# Fitting a Helical Minibinder to an AbiV Family Protein

A tyrosine, offering both an aromatic face and a hydrogen-bonding hydroxyl, marked the binding site on the target, an AbiV family abortive infection protein from Hyphomicrobiales. Around it lay several leucines, a histidine and a loop carrying both kinds of charge.

Target sequence: MRLAFSLSAQFEVMDASLDLIEKAVLLQDIGRSDPEDHATYLAVSVLAFRATNDMRAAKKLLNCGYFVQAASLLRDIAEIGMLALYFAEFPERLPDWRRSEGTNRHNRYGRSKLRKAISEQGKFEYLDQYFDLFSEYGTHPSSASIMAHHDGQRFYVGPHFNETIYRRSIMDLASLVWHVTDACGSAYRSLFNTSLEDALAKELARFSKSWDGIAP

Starting binder, 66 residues: MKTMQEILQDALNDLADTMKDLQQAYKHGTEEEQETALDALREVHAAFLAVGILHEKQVKKDEANA

The predicted pose of the binder on its target:
């Protein structure tokens, strides 16, 4: 007998993570009117909101069966997580990253440079494995997508809802979201030297507990 | 006379002060007041980010002209 899987635990991870990141940004005390603090706050907030926007968009695309199209958002989420780990360890480098552009940013902050510098190799490798996973899936449209739009006389090219791929993708997204959210939290603590635990105790507890629902 | 850089920095300071007031309202509010404060924070914070980006562009422009 085959047990039916519920995805409610995965969606709880996403909900807890999005709520925590949004409130961490919106409720962060930026202190007094110091222009450098405002610039640092701007930089990390832009990264955090880019992550949450990607997470919401990826969830919508997956729910609609656009698995290939979601891959670029999933890679971007993983990359933001790797940057967050880097700035958690080297917060003083965030303004340089923000001011850098193009080839110069790639030369200083490309994945290979981040990997070489970070001491948290296990967390970095986890995110990098997801980046590679989503890069591979995003380049190989499945034949199942073609067959799902067949109506007897023609093939339809478009989104295909394959329940097995959908469930796997939501499981991968939830794991990615949890780890990227954890990395963003570490970056915020490192950059602002403030305790988010007091202001966000309920959100942090919900977030931490949500991992128990999806951990192997 | 204030420079554009100074005008934009003053706007960021005013927006930051408003965000602090809304954050206090969130901390001390009922569930309904917390929801209202978060809705307002989303709008004020969006303005802070937008003005912050304009301020960054002004700083770059002034440095190139220095």
């Amino acid at each position: 007998m085959r047990l039916a899987f519920s995805l409610s635990a995965q969606f709880e991870v996403m909900d807890a993570s999005l709520d925590l990141i949004e409130k961490a940004v919106l409720l962060q005390d930026i202190g007094r009117s110091d222009p450098e603090d405002h610039a640092t706050y701007l930089a990390v907030s832009v990264l955090a909101f880019r992550a949450t926007n990607d997470m919401r968009a990826a969830k919508k695309l997956l729910n609609c069966g656009y698995f290939v199209q979601a891959a670029s958002l999933l890679r971007d989420i993983a990359e933001i997580g790797m940057l967050a780990l880097y700035f958690a360890e080297f917060p003083e480098r965030l303004p340089d990253w923000r001011r850098s552009e193009g080839t110069n940013r790639h030369n200083r902050y490309g994945r290979s440079k981040l990997r070489k510098a970070i001491s948290e190799q296990g967390k970095f490798e986890y995110l990098d494995q997801y980046f590679d996973l989503f890069s591979e899936y995003g380049t190989h449209p499945s034949s199942a997508s073609i067959m799902a739009h067949h109506d007897g006389q023609r093939f339809y090219v478009g989104p295909h809802f394959n329940e097995t791929i959908y469930r796997r993708s939501i499981m991968d997204l939830a794991s990615l979201v949890w780890h990227v959210t954890d990395a963003c939290g570490s970056a915020y603590r490192s950059l602002f030297n403030t305790s988010l635990e007091d202001a966000l105790a309920k959100e942090l507890a919900r977030f931490s507990k949500s991992w128990d629902g999806i951990a192997p | 006379m204030k420079t554009m850089q100074e005008i934009l920095q003053d706007a960021l300071n005013d927006l930051a002060d408003t965000m602090k007031d809304l954050q206090q309202a969130y901390k001390h509010g009922t569930e309904e007041e917390q929801e209202t404060a978060l809705d307002a924070l989303r709008e004020v914070h969006a303005a802070f980010l937008a003005v912050g980006i304009l301020h960054e562009k002004q700083v770059k422009k002034d440095e190139a002209n220095a």

All structures and outcomes here were computed, so each verdict reflects a predicted interface rather than a measured affinity.

The binder presented two helices. Helix 1 ran from the target's H38 along the loop spanning Q28 to S33 and on to L27. Helix 2 crossed the target's tyrosine, Y41, with salt bridges on either side. Each step was compared with the incumbent, the best design up to that point, and only improvements were carried forward.

## Step 1. F48->H/E56->K

In the binder's helix 2, F48 rested against the target's I30, H38 and Y41, while E56 touched target L42 and formed a salt bridge with R98. With both mutations, the modelled complex seemed about as tightly bound as before.

H48 retained much of the packing and hydrogen-bonded to target H38. K56 paired with target E101 but approached the like-charged R105, and binder H45 lost its hydrogen bond to target Y41. Gains and losses probably cancelled, and the start remained the incumbent.

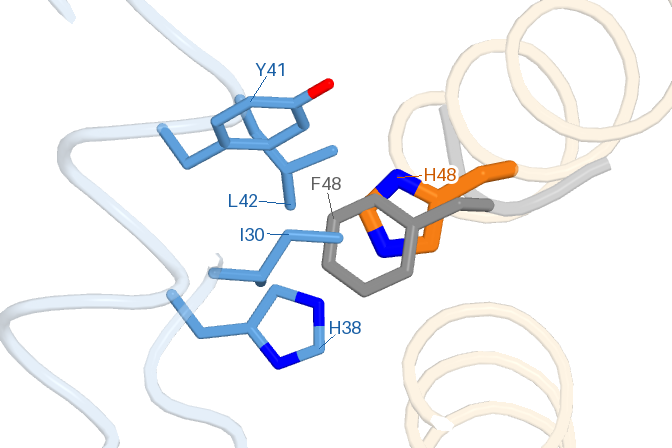
F48->H among target I30, H38, Y41 and L42, with the old side chain gray, the new one orange and target residues blue. Throughout, dashed lines are the polar contacts of just the one model drawn; some don't hold up in repeat predictions, and the text doesn't count them.

## Step 2. A16->S/D17->S

In helix 1, A16 lay against target I30, and D17 had no lasting partner. The double mutant was predicted to bind more avidly than the incumbent.

S16 met target H38 and hydrogen-bonded to it, while S17 stayed free. A small hydroxyl plausibly suited the histidine, although neither mutation was tested alone. Both serines were carried forward.

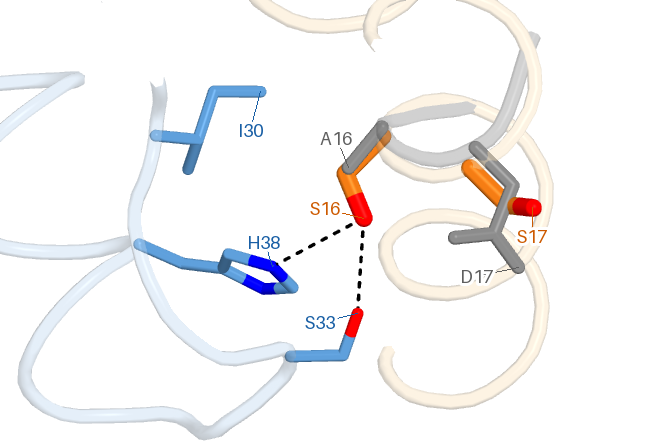
A16->S/D17->S with target I30, S33 and H38.

## Step 3. L38->H

The binder's L38, in helix 2, leaned on target K23 and L26. The computed consequence of a histidine here was a loss of binding.

The new ring reached only K23. A polar side chain was probably a poorer neighbor for the target's leucine, and L38 stayed.

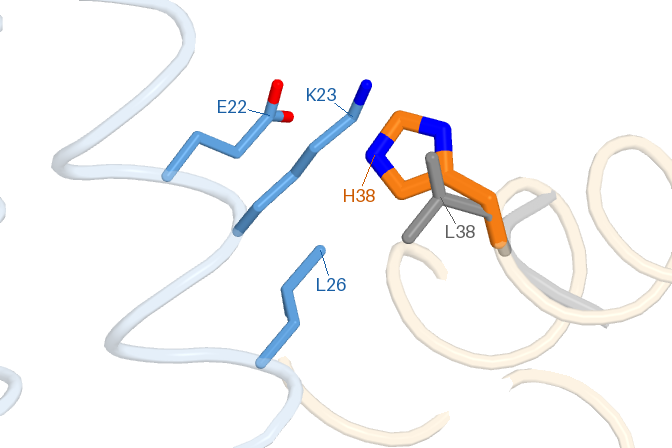
Binder L38->H beside target E22, K23 and L26.

## Step 4. M19->I/K20->D

On helix 1, M19 covered target I30 and Y41, and K20 hydrogen-bonded to the backbone of target G31. In silico, the variant's affinity was on par with the incumbent's.

Binder D20 and D21 both formed salt bridges with target R32, but D20 also sat near the acidic D29. The shorter I19 lost target Y41, and helix 2 gave up packing against target L26 and F49. The new charge pairs may only have offset these costs. Neither mutation was kept.

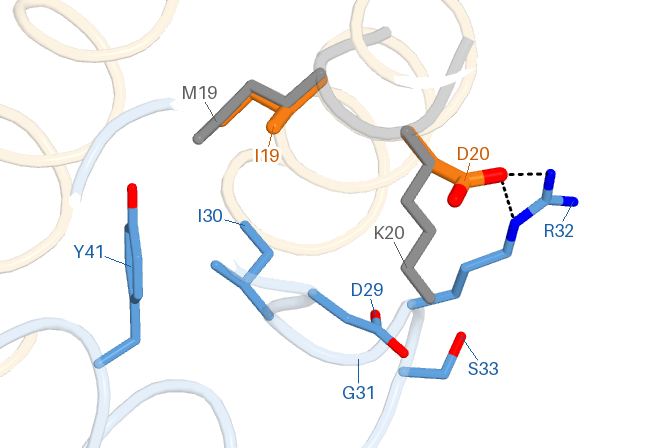
M19->I/K20->D with target Y41 and the loop from D29 to S33.

## Step 5. R42->Y/F48->H

In helix 2, R42 paired with target E22, and F48 lay against target H38 and Y41. Taken together, these mutations hurt predicted binding severely.

Y42 only grazed target L26 and F49, and H48 held Y41 alone. Binder Q9 and S16 also lost their hydrogen bonds to target H38. Weakening two regions at once may explain the size of the drop, and the pair was discarded.

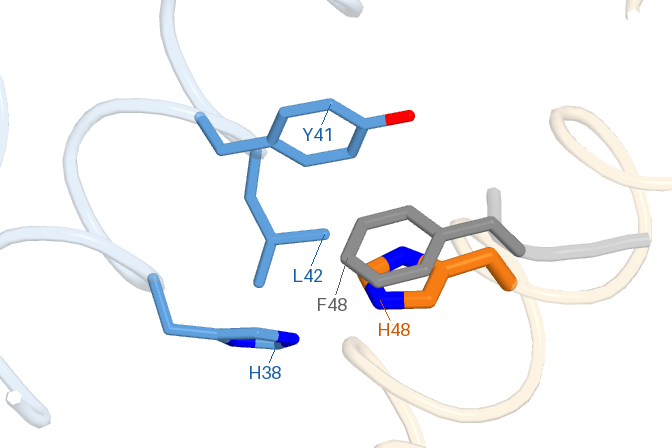
F48->H with target H38, Y41 and L42.

## Step 6. K20->H

The binder's K20, which reached the backbone of target G31, was now changed alone. Next to the incumbent, the variant was predicted to bind about equally well.

H20 packed against target D29 and hydrogen-bonded to it, and binder Q23 also touched D29. One hold on the loop had apparently replaced another, so the incumbent stood.

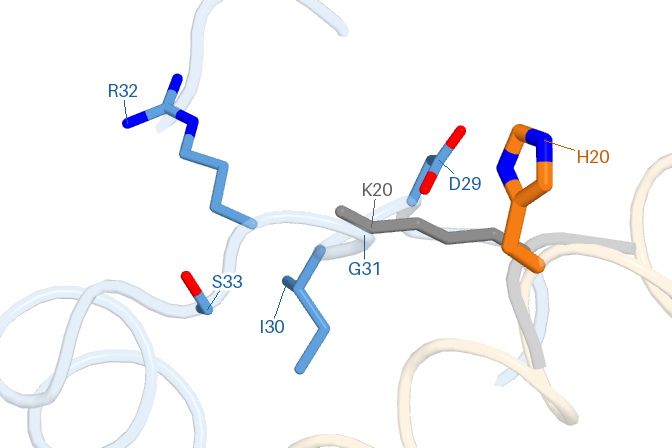
K20->H beside the target loop from D29 to S33.

## Step 7. F48->E

This mutation put an acid where the binder's F48 had met target H38 and Y41. With glutamate, the modelled complex seemed about as tightly bound.

E48 formed a salt bridge with target R32, hydrogen-bonded to H38 and touched L42. These contacts probably compensated for the missing ring and for the hydrogen bonds that binder Q9 and S16 no longer made to target H38. F48 was retained.

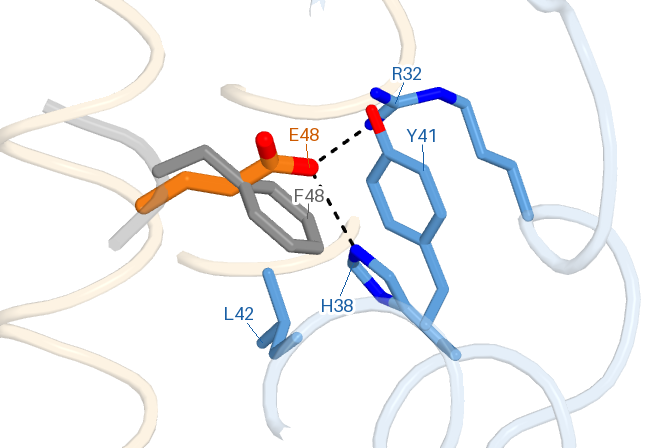
F48->E with target R32, H38, Y41 and L42.

## Step 8. F48->Y

Tyrosine added a hydroxyl to the same binder ring, beside target H38 and Y41. The mutant was predicted to bind less avidly than the incumbent.

Y48 preserved the packing. Both it and binder N13 hydrogen-bonded to target H38, while S16 lost its bond there. The new partners may have displaced a better one without the compensating salt bridge that glutamate had supplied. The mutation was dropped.

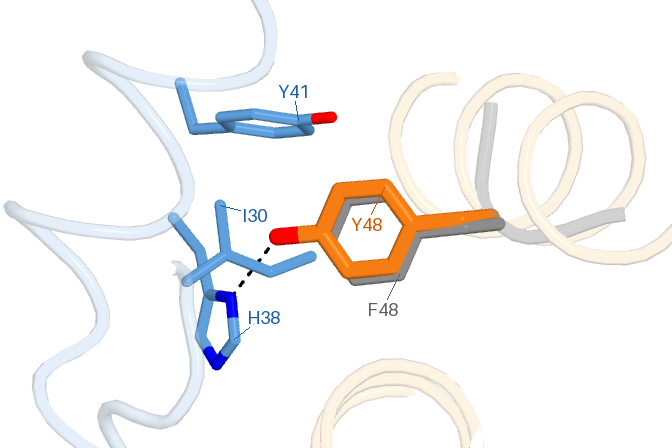
F48->Y with target I30, H38 and Y41.

## Step 9. S16->P/L41->I

Binder S16 hydrogen-bonded to target H38, while L41, in helix 2, only brushed target L26 and L27. For complex formation, the computed result was a large loss.

I41 settled against target L26, and P16 against I30 and G31. Target H38 lost its hydrogen bonds from binder positions 9 and 16, and binder M19 left target Y41. Proline lacks both a hydroxyl and a backbone NH and may have distorted helix 1, though its effect was not isolated. Neither mutation was kept.

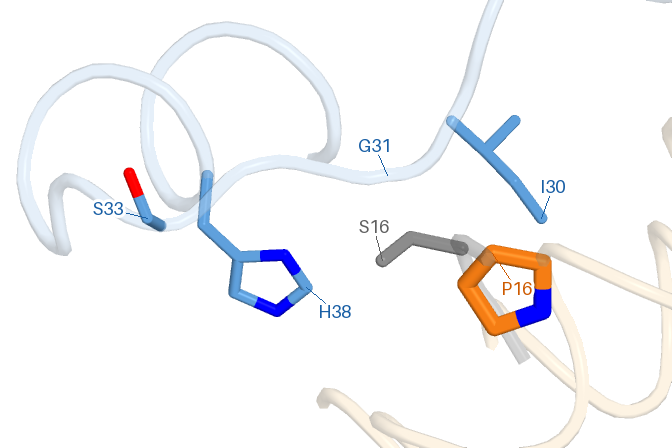
S16->P with target I30, G31, S33 and H38.

## Step 10. N13->H/Q23->F

In helix 1, N13 made only glancing contact with target S33 and H38. Binder Q23 rested on target L27 and hydrogen-bonded to the backbone of L26 and Q28. In silico, the variant's affinity declined relative to the incumbent's.

H13 touched target S33 and F23 still covered L27, but a phenyl ring could not reproduce the amide's backbone bonds. Binder R42 also lost its salt bridge to target E22. The added packing probably fell short of these polar losses, and the pair was rejected.

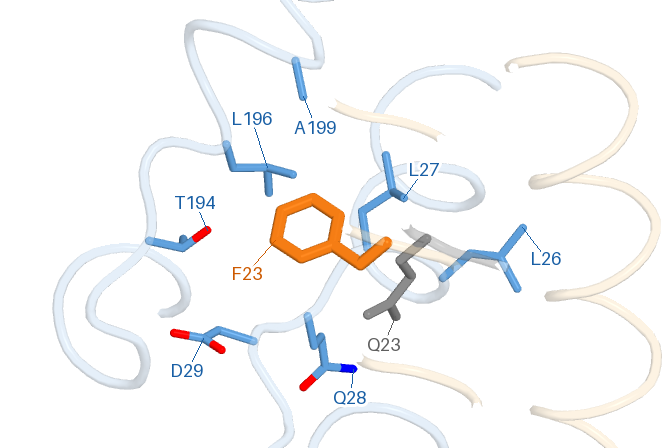
Q23->F with nearby target residues, including L26, L27, Q28 and D29.

## Step 11. M19->I/H45->K

Binder M19 touched target I30 and Y41. H45, in helix 2, nestled among target V25, L26, Y41 and F49 and hydrogen-bonded to the tyrosine. This combination hurt predicted binding.

K45 bonded to the backbone of target V25 instead and lost F49, while I19 scarcely reached either former partner. A looser hold on Y41 was a plausible cause, along with the lost bond from binder S16 to target H38. The incumbent stood.

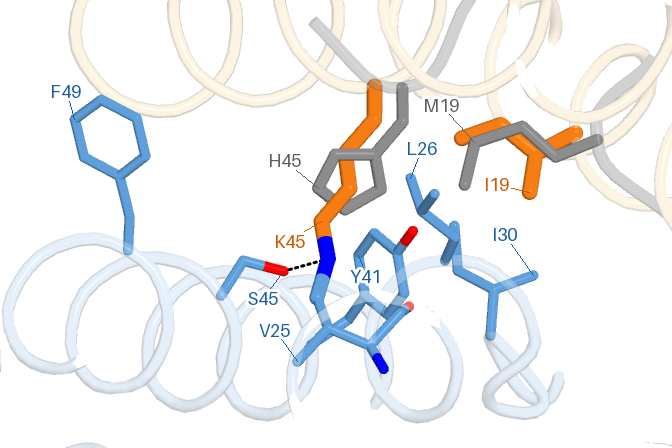
M19->I/H45->K with target V25, L26, I30, Y41, S45 and F49.

## Step 12. E56->W

Late in helix 2, E56 touched target L42 and paired with R98. Next to the incumbent, the tryptophan variant was predicted to bind worse.

W56 lay against target R98 with neither the salt bridge nor the L42 contact. Since lysine had found a charged partner in step 1, this position seemed to favor ion pairing over bulk. E56 stayed.

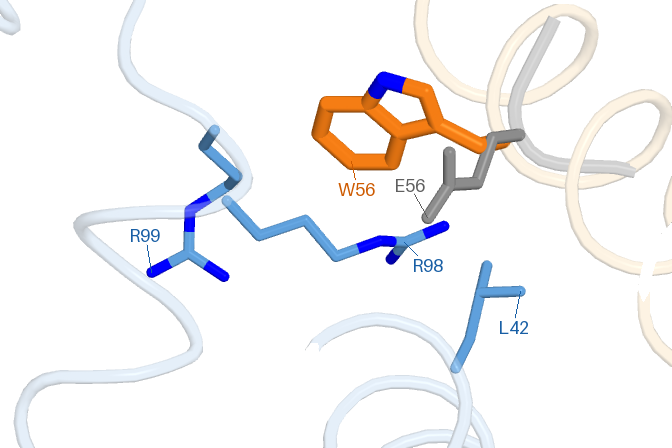
E56->W with target L42, R98 and R99.

## Step 13. K20->H/H45->N

Binder K20 bonded to the backbone of target G31, and H45 contacted target V25, L26, Y41 and F49. With both replaced, the modelled complex seemed more tightly bound.

H20 hydrogen-bonded to target D29 and touched G31. N45 kept the hydrogen bond to target Y41 and the contact with L26, which binder L41 now covered in place of L38. Because K20->H alone had been neutral, the gain pointed to N45, by itself or in concert with H20. A compact amide may have fitted more easily beside the tyrosine. Both mutations were carried forward.

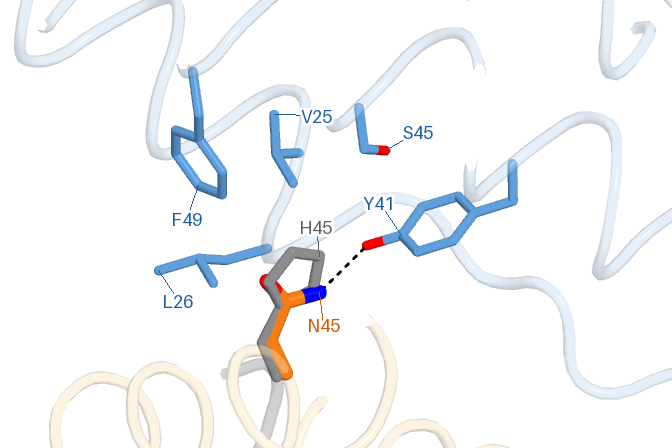
H45->N with target V25, L26, Y41, S45 and F49.

## Step 14. L12->H/L41->Y

The binder's L12, in helix 1, lightly touched target H38, and its L41 now rested on target L26. The double mutant was predicted to bind far less avidly than the incumbent.

Neither new side chain could be placed reliably, so contacts offered no explanation. The leucines may have helped hold the binder's helices together, and both were retained.

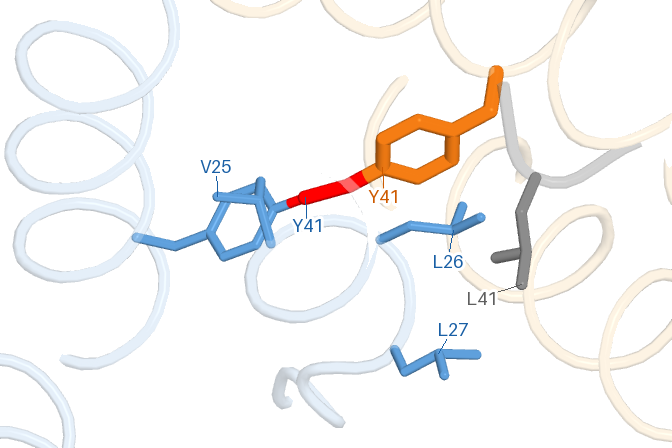
Binder L41->Y with target V25, L26, L27 and Y41.

## Step 15. R42->Y

Binder R42 lay along target E22 and formed a salt bridge with it. The computed consequence of tyrosine was no appreciable difference in binding.

Y42 merely skimmed target E22 and L26, suggesting that this incumbent could spare the salt bridge. The large loss in step 5 therefore probably depended on the accompanying mutation or the earlier background. R42 remained.

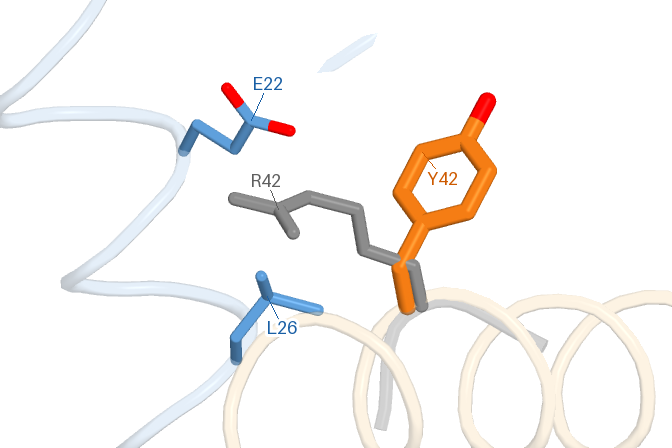
R42->Y with target E22 and L26.

## Step 16. K27->F

Near the end of helix 1, K27 hardly reached target E197. In silico, the phenylalanine variant's affinity improved over the incumbent's.

F27 packed against target L27 and A199, and binder L49 gained contact with target Y41. The ring probably buried a nonpolar patch that lysine had left uncovered. The mutation was kept.

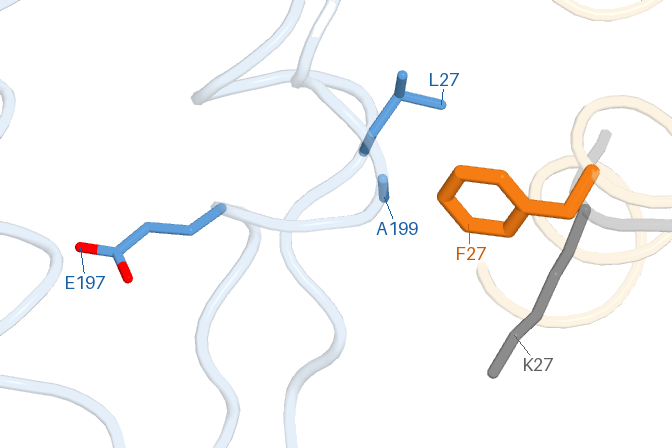
K27->F with target L27, E197 and A199.

## The final design and the target's preferences

The best design combined A16->S/D17->S/K20->H/K27->F/H45->N. Its interface was modelled with confidence, and its predicted binding was far better than the start's.

Final sequence: MKTMQEILQDALNDLSSTMHDLQQAYFHGTEEEQETALDALREVNAAFLAVGILHEKQVKKDEANA

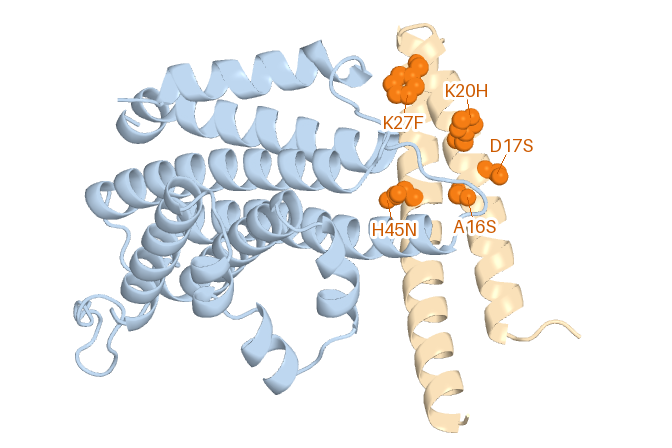
The final complex, with the target pale blue, the binder pale orange and side chains that differ from the start as orange spheres.

Along binder helix 1, the predictions favored polar side chains facing the target's histidine and loop: glutamine at 9 and a small serine at 16 for H38, and glutamine at 23 for the backbone of L26 and Q28. Position 20 accepted histidine or lysine. Nonpolar packing came from M19 on target Y41, Y26 on target L27, and a phenylalanine at 27 over target L27 and A199.

Along helix 2, they favored a compact hydrogen-bonding residue at 45, directed at target Y41 and surrounded by the binder's hydrophobic L41, F48 and L49. Glutamate was a workable alternative at 48. At the edge, binder E56 and K60 paired with target R98 and E101, whereas the salt bridge from R42 appeared dispensable.

The predictions disfavored histidine at binder position 38, tyrosine at 48 and tryptophan at 56. Proline at 16, phenylalanine at 23, lysine at 45 and L12->H/L41->Y also fared poorly, although that evidence came only from double mutants. Overall, they favored preserving the hydrogen bonds to target H38, Y41 and the loop backbone while extending nonpolar cover around target L27.